The target was the KfrA N-terminal DNA-binding domain-containing protein from Pseudomonadota.

Target sequence: MDPPKDAVKKAIAQGQALIKSGKSKSEASQAMYALLKDEPREVTVAAFVTGASLTEKGALTYWYNCKRRAEKQVSPK

Starting nanobody, numbered sequentially along the chain: QVQLQQSGGGLVQAGGSLRLSCAASGRNFYLYPVGWFRQAPGKEREFVGGITGLISETTYADSVRGRFTISRDDAKATVYLQMNSLKPEDTAVYYCATTNNYQPIRPGTKPDIWGQGTQVTVSS

Folding the sequences together gives this model.
Amino acid sequence: MDPPKDAVKKAIAQGQALIKSGKSKSEASQAMYALLKDEPREVTVAAFVTGASLTEKGALTYWYNCKRRAEKQVSPK
Amino acid sequence: QVQLQQSGGGLVQAGGSLRLSCAASGRNFYLYPVGWFRQAPGKEREFVGGITGLISETTYADSVRGRFTISRDDAKATVYLQMNSLKPEDTAVYYCATTNNYQPIRPGTKPDIWGQGTQVTVSS
């Protein structure tokens, strides 16, 4: 099995720091998503559990929310 | 399907050390947590400690904190339990376990997948 990529470790650290500083799980997951854009969904969902303090089901929901935000951000402006 | 193969264990004098190993045979092992449990004769299985996937955050039961250390080598798909300052009350069959999800393993967690168990005997 390959070790986790450096980008994954950095994203988790950033998410945990944001939560510790009082940011929402949504804010933490959005920041993490930007760093994990090249990763498979299952890796990002696993990272959200640890980095944004989410349940697995919650992490999947937040992943879809982040994906929708990213698509919306590309479209209108 | 993931399988867990345990090794290590045996007989040791009080105050001694042992290292247990738990090798996984599945893909994406690094995403999943591993927990260590133990069961002494006539007692219920109890949580010893756990390690998360990805960033390897550890937790320990109070009875072993400061004496036992959990680590993982994701390249070898292996988790270790280093047991130091062993006491006769640490005598038990030790099990590693994992789940089909990413949630940390805690005292109340009921893991899905178990290793075969390894006897640890600490003599006085």
């Amino acid at each position: 099995m390959d070790p986790p990529k450096d980008a994954v470790k950095k994203a988790i650290a950033q998410g945990q720091a944001l939560i510790k500083s009082g940011k929402s799980k949504s804010e933490a997951s959005q920041a993490m998503y930007a760093l994990l854009k090249d990763e498979p969904r299952e890796v990002t969902v696993a990272a959200f559990v640890t980095g944004a303090s989410l349940t697995e089901k919650g992490a999947l929901t937040y992943w879809y929310n982040c994906k929708r935000r990213a698509e919306k951000q590309v479209s209108p402006k | 399907q993931v399988q867990l193969q345990q090794s290590g264990g045996g007989l040791v004098q009080a105050g001694g050390s042992l290292r247990l190993s738990c090798a996984a045979s599945g893909r994406n092992f690094y995403l999943y947590p591993v927990g260590w449990f133990r069961q002494a004769p006539g007692k219920e299985r109890e949580f010893v400690g756990g390690i998360t996937g990805l960033i390897s955050e550890t937790t320990y039961a109070d009875s072993v904190r400061g004496r036992f250390t959990i680590s993982r080598d994701d390249a070898k798909a292996t988790v270790y339990l280093q047991m130091n300052s062993l006491k006769p009350e640490d005598t038990a069959v030790y099990y590693c376990a994992t789940t089909n999800n990413y949630q940390p393993i805690r005292p109340g967690t009921k893991p899905d997948i178990w290793g075969q168990g390894t006897q640890v005997t600490v003599s006085s």

Every structure and outcome here was computed, and none was tested at the bench.

The first mutant combined G53K and L54Q in the binder's CDR2. G53 had no consistent target contact, while L54 lay against the target's helical residues V8, I12, A46 and A47. Predicted affinity fell relative to the starting design, which remained the incumbent. No reliable pose emerged. A polar glutamine probably suited that hydrophobic patch poorly, though replacing glycine with lysine could also have strained the loop.

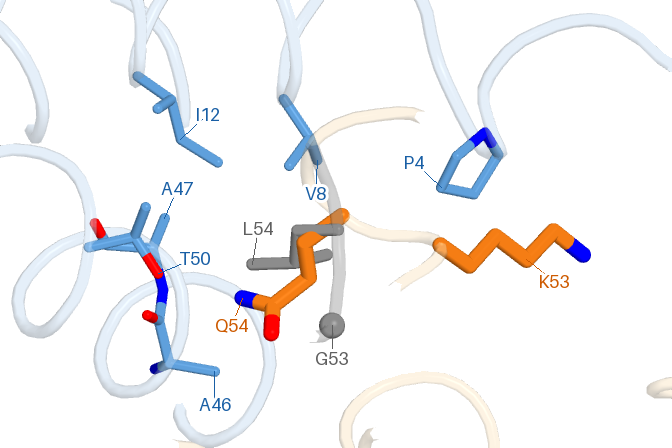
G53K and L54Q near target V8, I12, A46 and A47, with old side chains gray, new ones orange and target residues blue. These views use one predicted model apiece and draw its polar contacts as dashes; the description keeps to bonds found in a majority of the models.

Next came L54M, at the same patch, and Y102W in CDR3, where tyrosine touched target V45, A46 and E56 and made a backbone hydrogen bond to E56. One would expect this mutant to bind about as tightly as the incumbent, which stayed. M54 kept leucine's partners, suggesting that another greasy side chain could serve there. W102 touched E42, A46 and E56 but lacked the hydrogen bond.

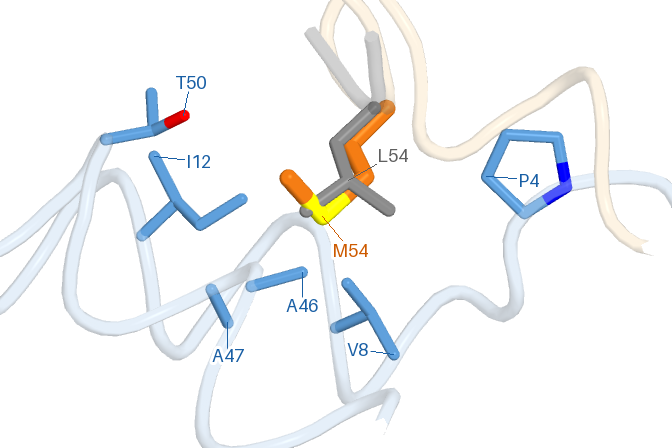
L54M beside target V8, I12, A46 and A47.

R27K and Y30I changed CDR1, where R27 grazed target M1 and Y30 rested on P4. The pair left the predicted hold on the target much as it was, and was dropped. I30 spread across M1, P3 and P4, and K27 still only grazed M1. Binder N28 lost its hydrogen bond to target E42, perhaps offsetting any gain.

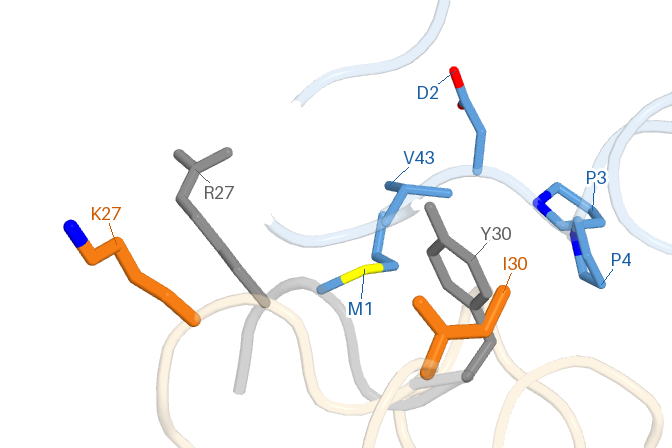
R27K and Y30I near target M1, P3 and P4.

F29Y and Y30F swapped the neighboring CDR1 aromatics, which touched target M1 and P4 respectively. The computed effect on binding was negligible, and the incumbent stood. Y29 had no lasting contact, while F30 covered M1, P3 and P4. The tyrosine hydroxyl at position 30 seemed dispensable against this nonpolar stretch.

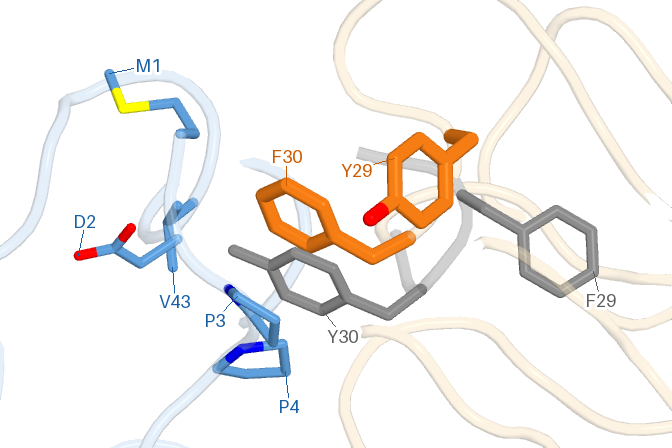
F29Y and Y30F near target M1, P3 and P4.

E57S in CDR2 and T109S in CDR3 altered residues with no regular target contact. Predicted affinity was essentially unchanged, and neither edit was kept. Neither serine engaged the target, which probably explained the flat result, although binder I55 lost touch with target T50.

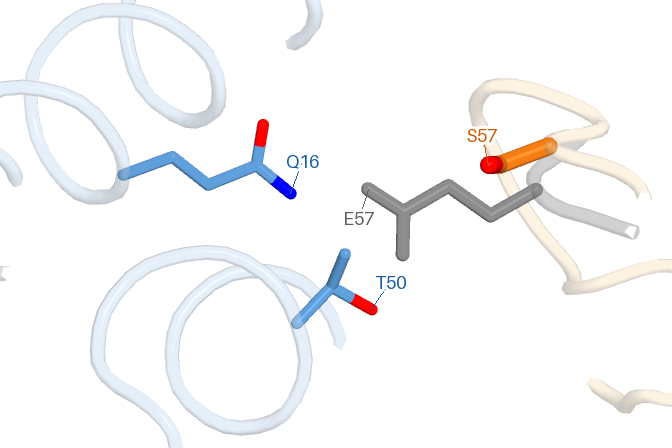
E57S with target Q16 and T50.

N28F and F29L replaced the CDR1 residues that hydrogen-bonded to target E42 and leaned on M1. This mutant would be expected to bind about as well as the incumbent, which again stayed. Neither new side chain held a contact, though binder L54 picked up target P4. The original contacts apparently contributed little.

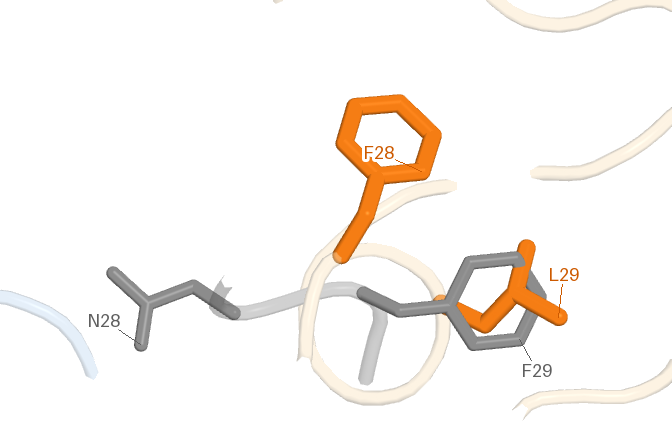
N28F and F29L, with the old binder laid onto the new pose and no target residue close enough to draw.

Y30S and L31Y followed in CDR1, where Y30 sat on target P4 and L31 on E42 and V43. They loosened the predicted hold and were discarded. The mutant had no trustworthy pose. Serine may have been too small and polar to cover the proline as isoleucine and phenylalanine had, or tyrosine too bulky for leucine's place.

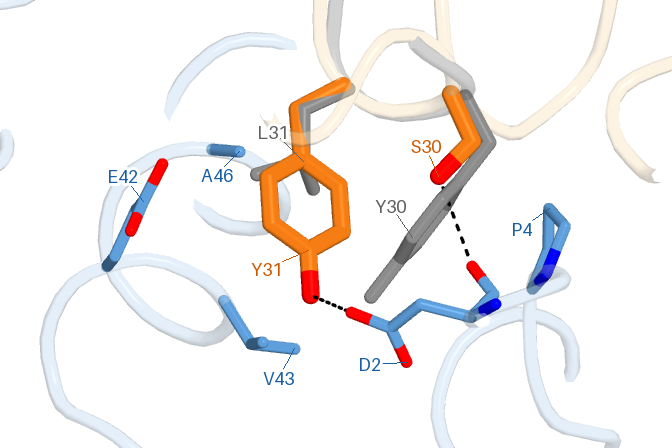
Y30S and L31Y near target P4, E42 and V43.

In CDR3, N101R and Q103E replaced an asparagine that brushed target E56 and a glutamine that lay on T55. The predicted effect was favorable, and this mutant became the incumbent. R101 still only brushed E56, but E103 touched both T55 and E56 and hydrogen-bonded to the E56 backbone. Binder I55 also reached target K9. The new hydrogen bond may have outweighed the repulsion between the two nearby glutamates, though neither edit was tested alone.

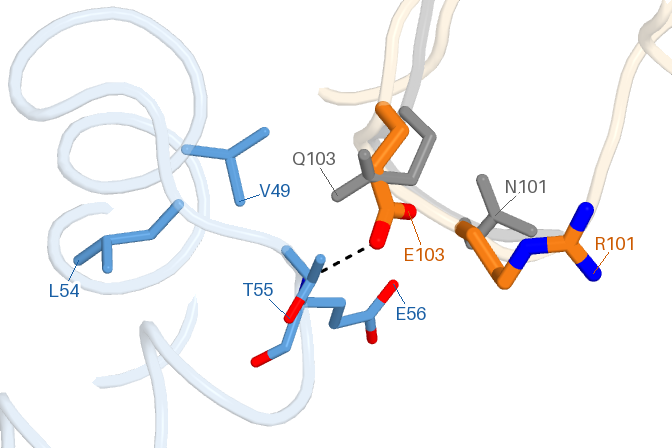
N101R and Q103E near target V49, T55 and E56.

Y102S and E103S shortened two CDR3 side chains. Y102 now touched target V45, A46, V49 and E56, and E103 held T55 and E56. Predicted affinity dropped, so the incumbent stayed. S102 kept the backbone hydrogen bond to E56 but packed only against A46, and S103 merely skimmed V49 and E56. CDR2 also lost contact with target A47 and K9. Two small polar residues probably left too much surface uncovered.

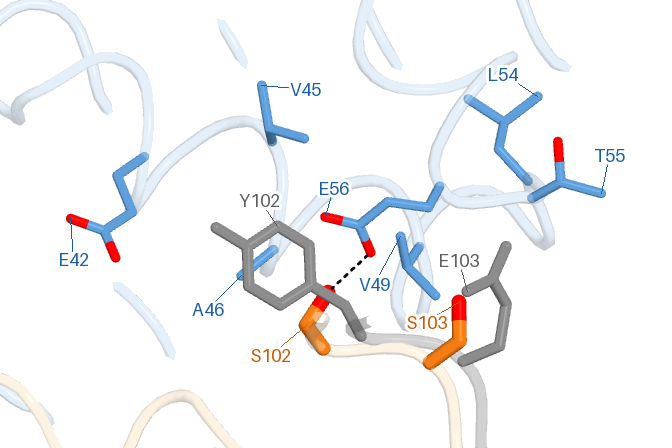
Y102S and E103S near target V45, A46, V49, T55 and E56.

R101K and E103R changed the arginine grazing target E56 and the glutamate bonded to its backbone. One would expect binding on a par with the incumbent, and the edits were not kept. K101 settled against E56, and R103 formed a salt bridge and a backbone hydrogen bond with it. However, position 103 lost target T55, and binder I55 lost T50. Complementing the charge of E56 evidently brought no net gain here.

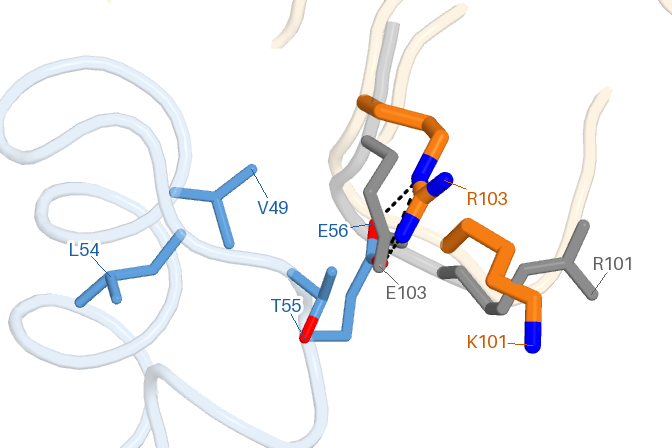
R101K and E103R near target T55 and E56.

N28R in CDR1 came with Y102P in CDR3. N28 by now barely reached target E42, while Y102 still covered V45, A46, V49 and E56. The pair made the predicted hold far tighter, and the mutant took over as incumbent. R28 formed a salt bridge with E42 and lay along P40 and V43. P102 kept A46, V49 and E56 without the backbone hydrogen bond. Elsewhere in the binder, Y32 gained a hydrogen bond to E42, L31 reached A46 and R101 settled on E56, while CDR2 gave up A47 and K9. Arginine plausibly anchored CDR1 while proline stiffened CDR3, but their shares could not be separated.

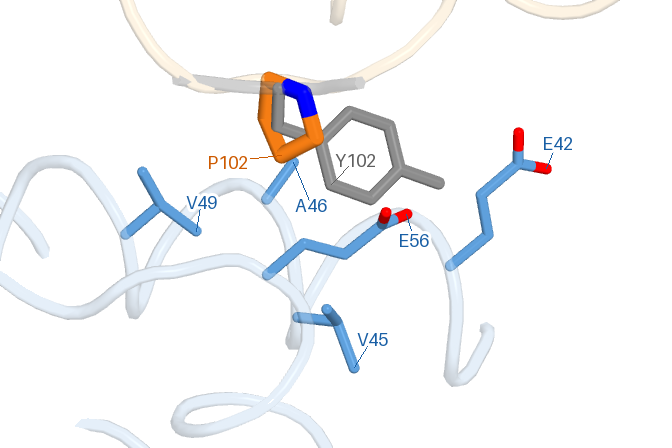
Y102P near target A46, V49 and E56.

R27H and R28L replaced two CDR1 arginines that both formed salt bridges with target E42 in the incumbent, with R28 also touching P40 and V43. The computed effect was unfavorable, and the arginines stayed. H27 made no persistent contact, and L28 touched only E42. Losing the positive charges beside that glutamate was the likely cost.

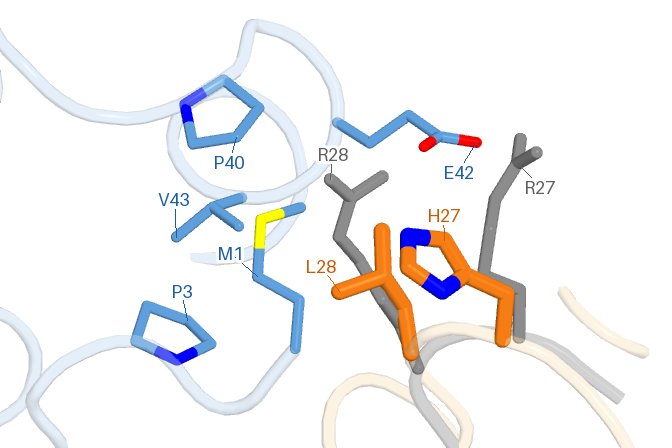
R27H and R28L near target P40, E42 and V43.

P102F replaced the proline resting on target A46, V49 and E56, alongside T109S at a position with no regular contact. Predicted affinity declined, and the mutant was set aside. Yet F102 added E42 and V45 and restored the backbone hydrogen bond to E56, so the contacts did not explain the loss. S109 still made no contact and had been tolerated in an earlier pair, which pointed to position 102. Proline's effect on loop shape may have mattered more than extra contact.

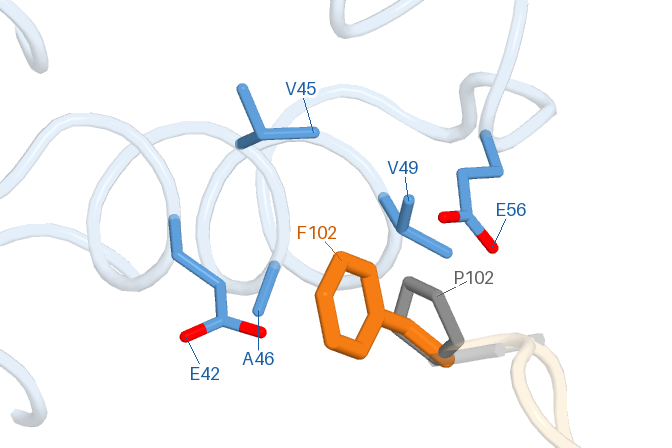
P102F near target E42, V45, A46, V49 and E56.

R27L and R28V again replaced the arginines paired with target E42. This mutant would be expected to bind far more weakly than the incumbent, and it was rejected. L27 had no stable contact, and V28 scarcely reached E42. Neither could pair with the charge, and the short valine probably could not span the distance to P40 and V43.

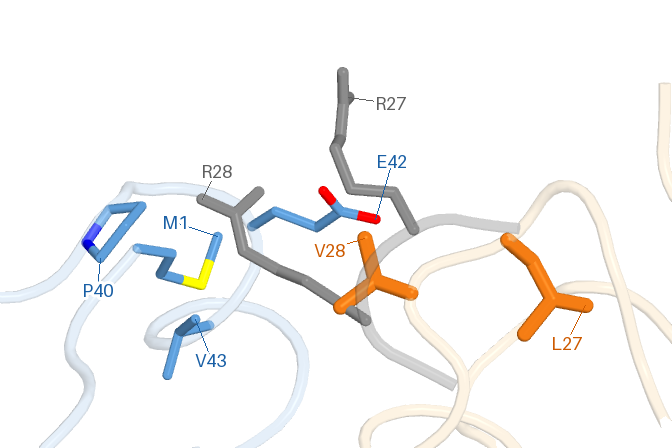
R27L and R28V near target P40, E42 and V43.

L54I in CDR2 was paired with R101N, a return to the starting residue in CDR3. L54 at this stage touched target I12 and A46, and R101 lay against E56. The edits tightened the predicted hold, making this mutant the incumbent. I54 added V8, and N101 kept the contact with E56. Binder E103 moved away from the charge of E56 and onto V49, retaining its hydrogen bond to the E56 backbone. A snugger hydrophobic fit, less repulsion, or both could have accounted for the gain.

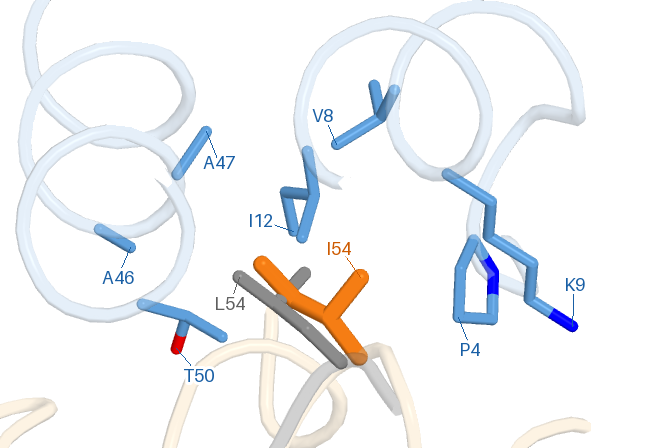
L54I beside target V8, I12 and A46.

I54D and P102V changed the isoleucine on target V8, I12 and A46 and the proline on A46, V49 and E56. The predicted effect was strongly unfavorable, and the incumbent stayed. No dependable pose was found. Burying a charged aspartate in the hydrophobic patch was probably costly, echoing the glutamine mutant, though losing proline may have contributed.

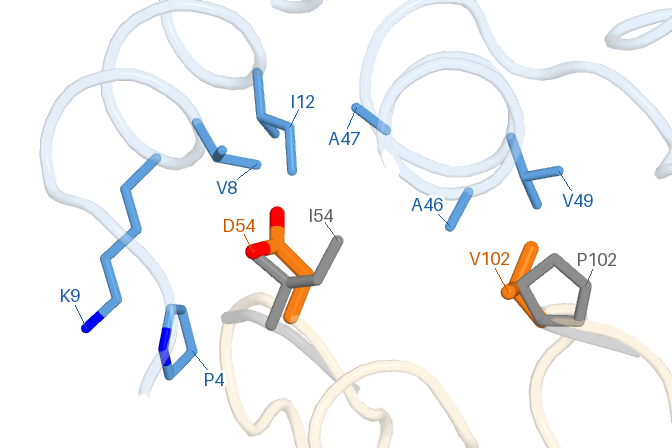
I54D and P102V, laid onto the earlier design's pose, near target V8, I12, A46 and V49.

The best design overall carried N28R, L54I, Y102P and Q103E. It had a confidently modelled interface and was predicted to bind far better than the start.

Final sequence: QVQLQQSGGGLVQAGGSLRLSCAASGRRFYLYPVGWFRQAPGKEREFVGGITGIISETTYADSVRGRFTISRDDAKATVYLQMNSLKPEDTAVYYCATTNNPEPIRPGTKPDIWGQGTQVTVSS

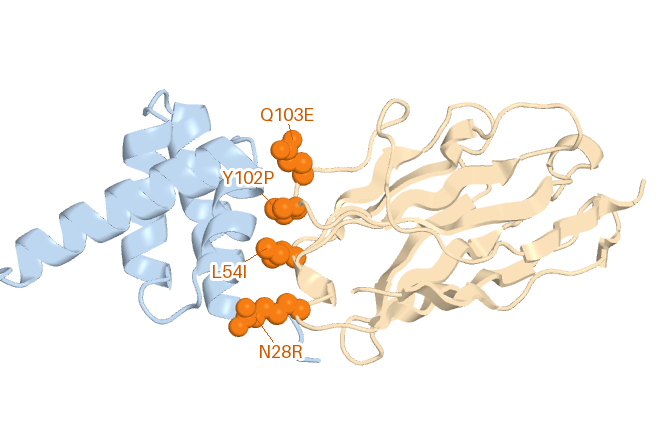
The final complex, with the target pale blue, the binder pale orange and side chains that differ from the start as orange spheres.

The predictions favored a binder that covered the target's hydrophobic helical surface and made polar contacts at its edges. Binder position 54 suited an aliphatic residue against target V8, I12 and A46, with isoleucine in the best design and I55 alongside on I12 and T50. Around target E42, the favored arrangement was arginine at 28, supported by L31 and a hydrogen bond from Y32. Position 30 accepted an aromatic or isoleucine over the target's N-terminal prolines. In CDR3, the predictions favored proline at 102 against A46, V49 and E56, and a long polar residue at 103 that could hydrogen-bond to E56, while 101 needed no positive charge.

Although the edits came in pairs, the predictions argued against polar or charged residues at 54, removing both CDR1 arginines, shrinking 102 and 103 to serine, combining a small residue at 30 with a bulky one at 31, and trading the proline at 102 for a larger ring just to add contacts.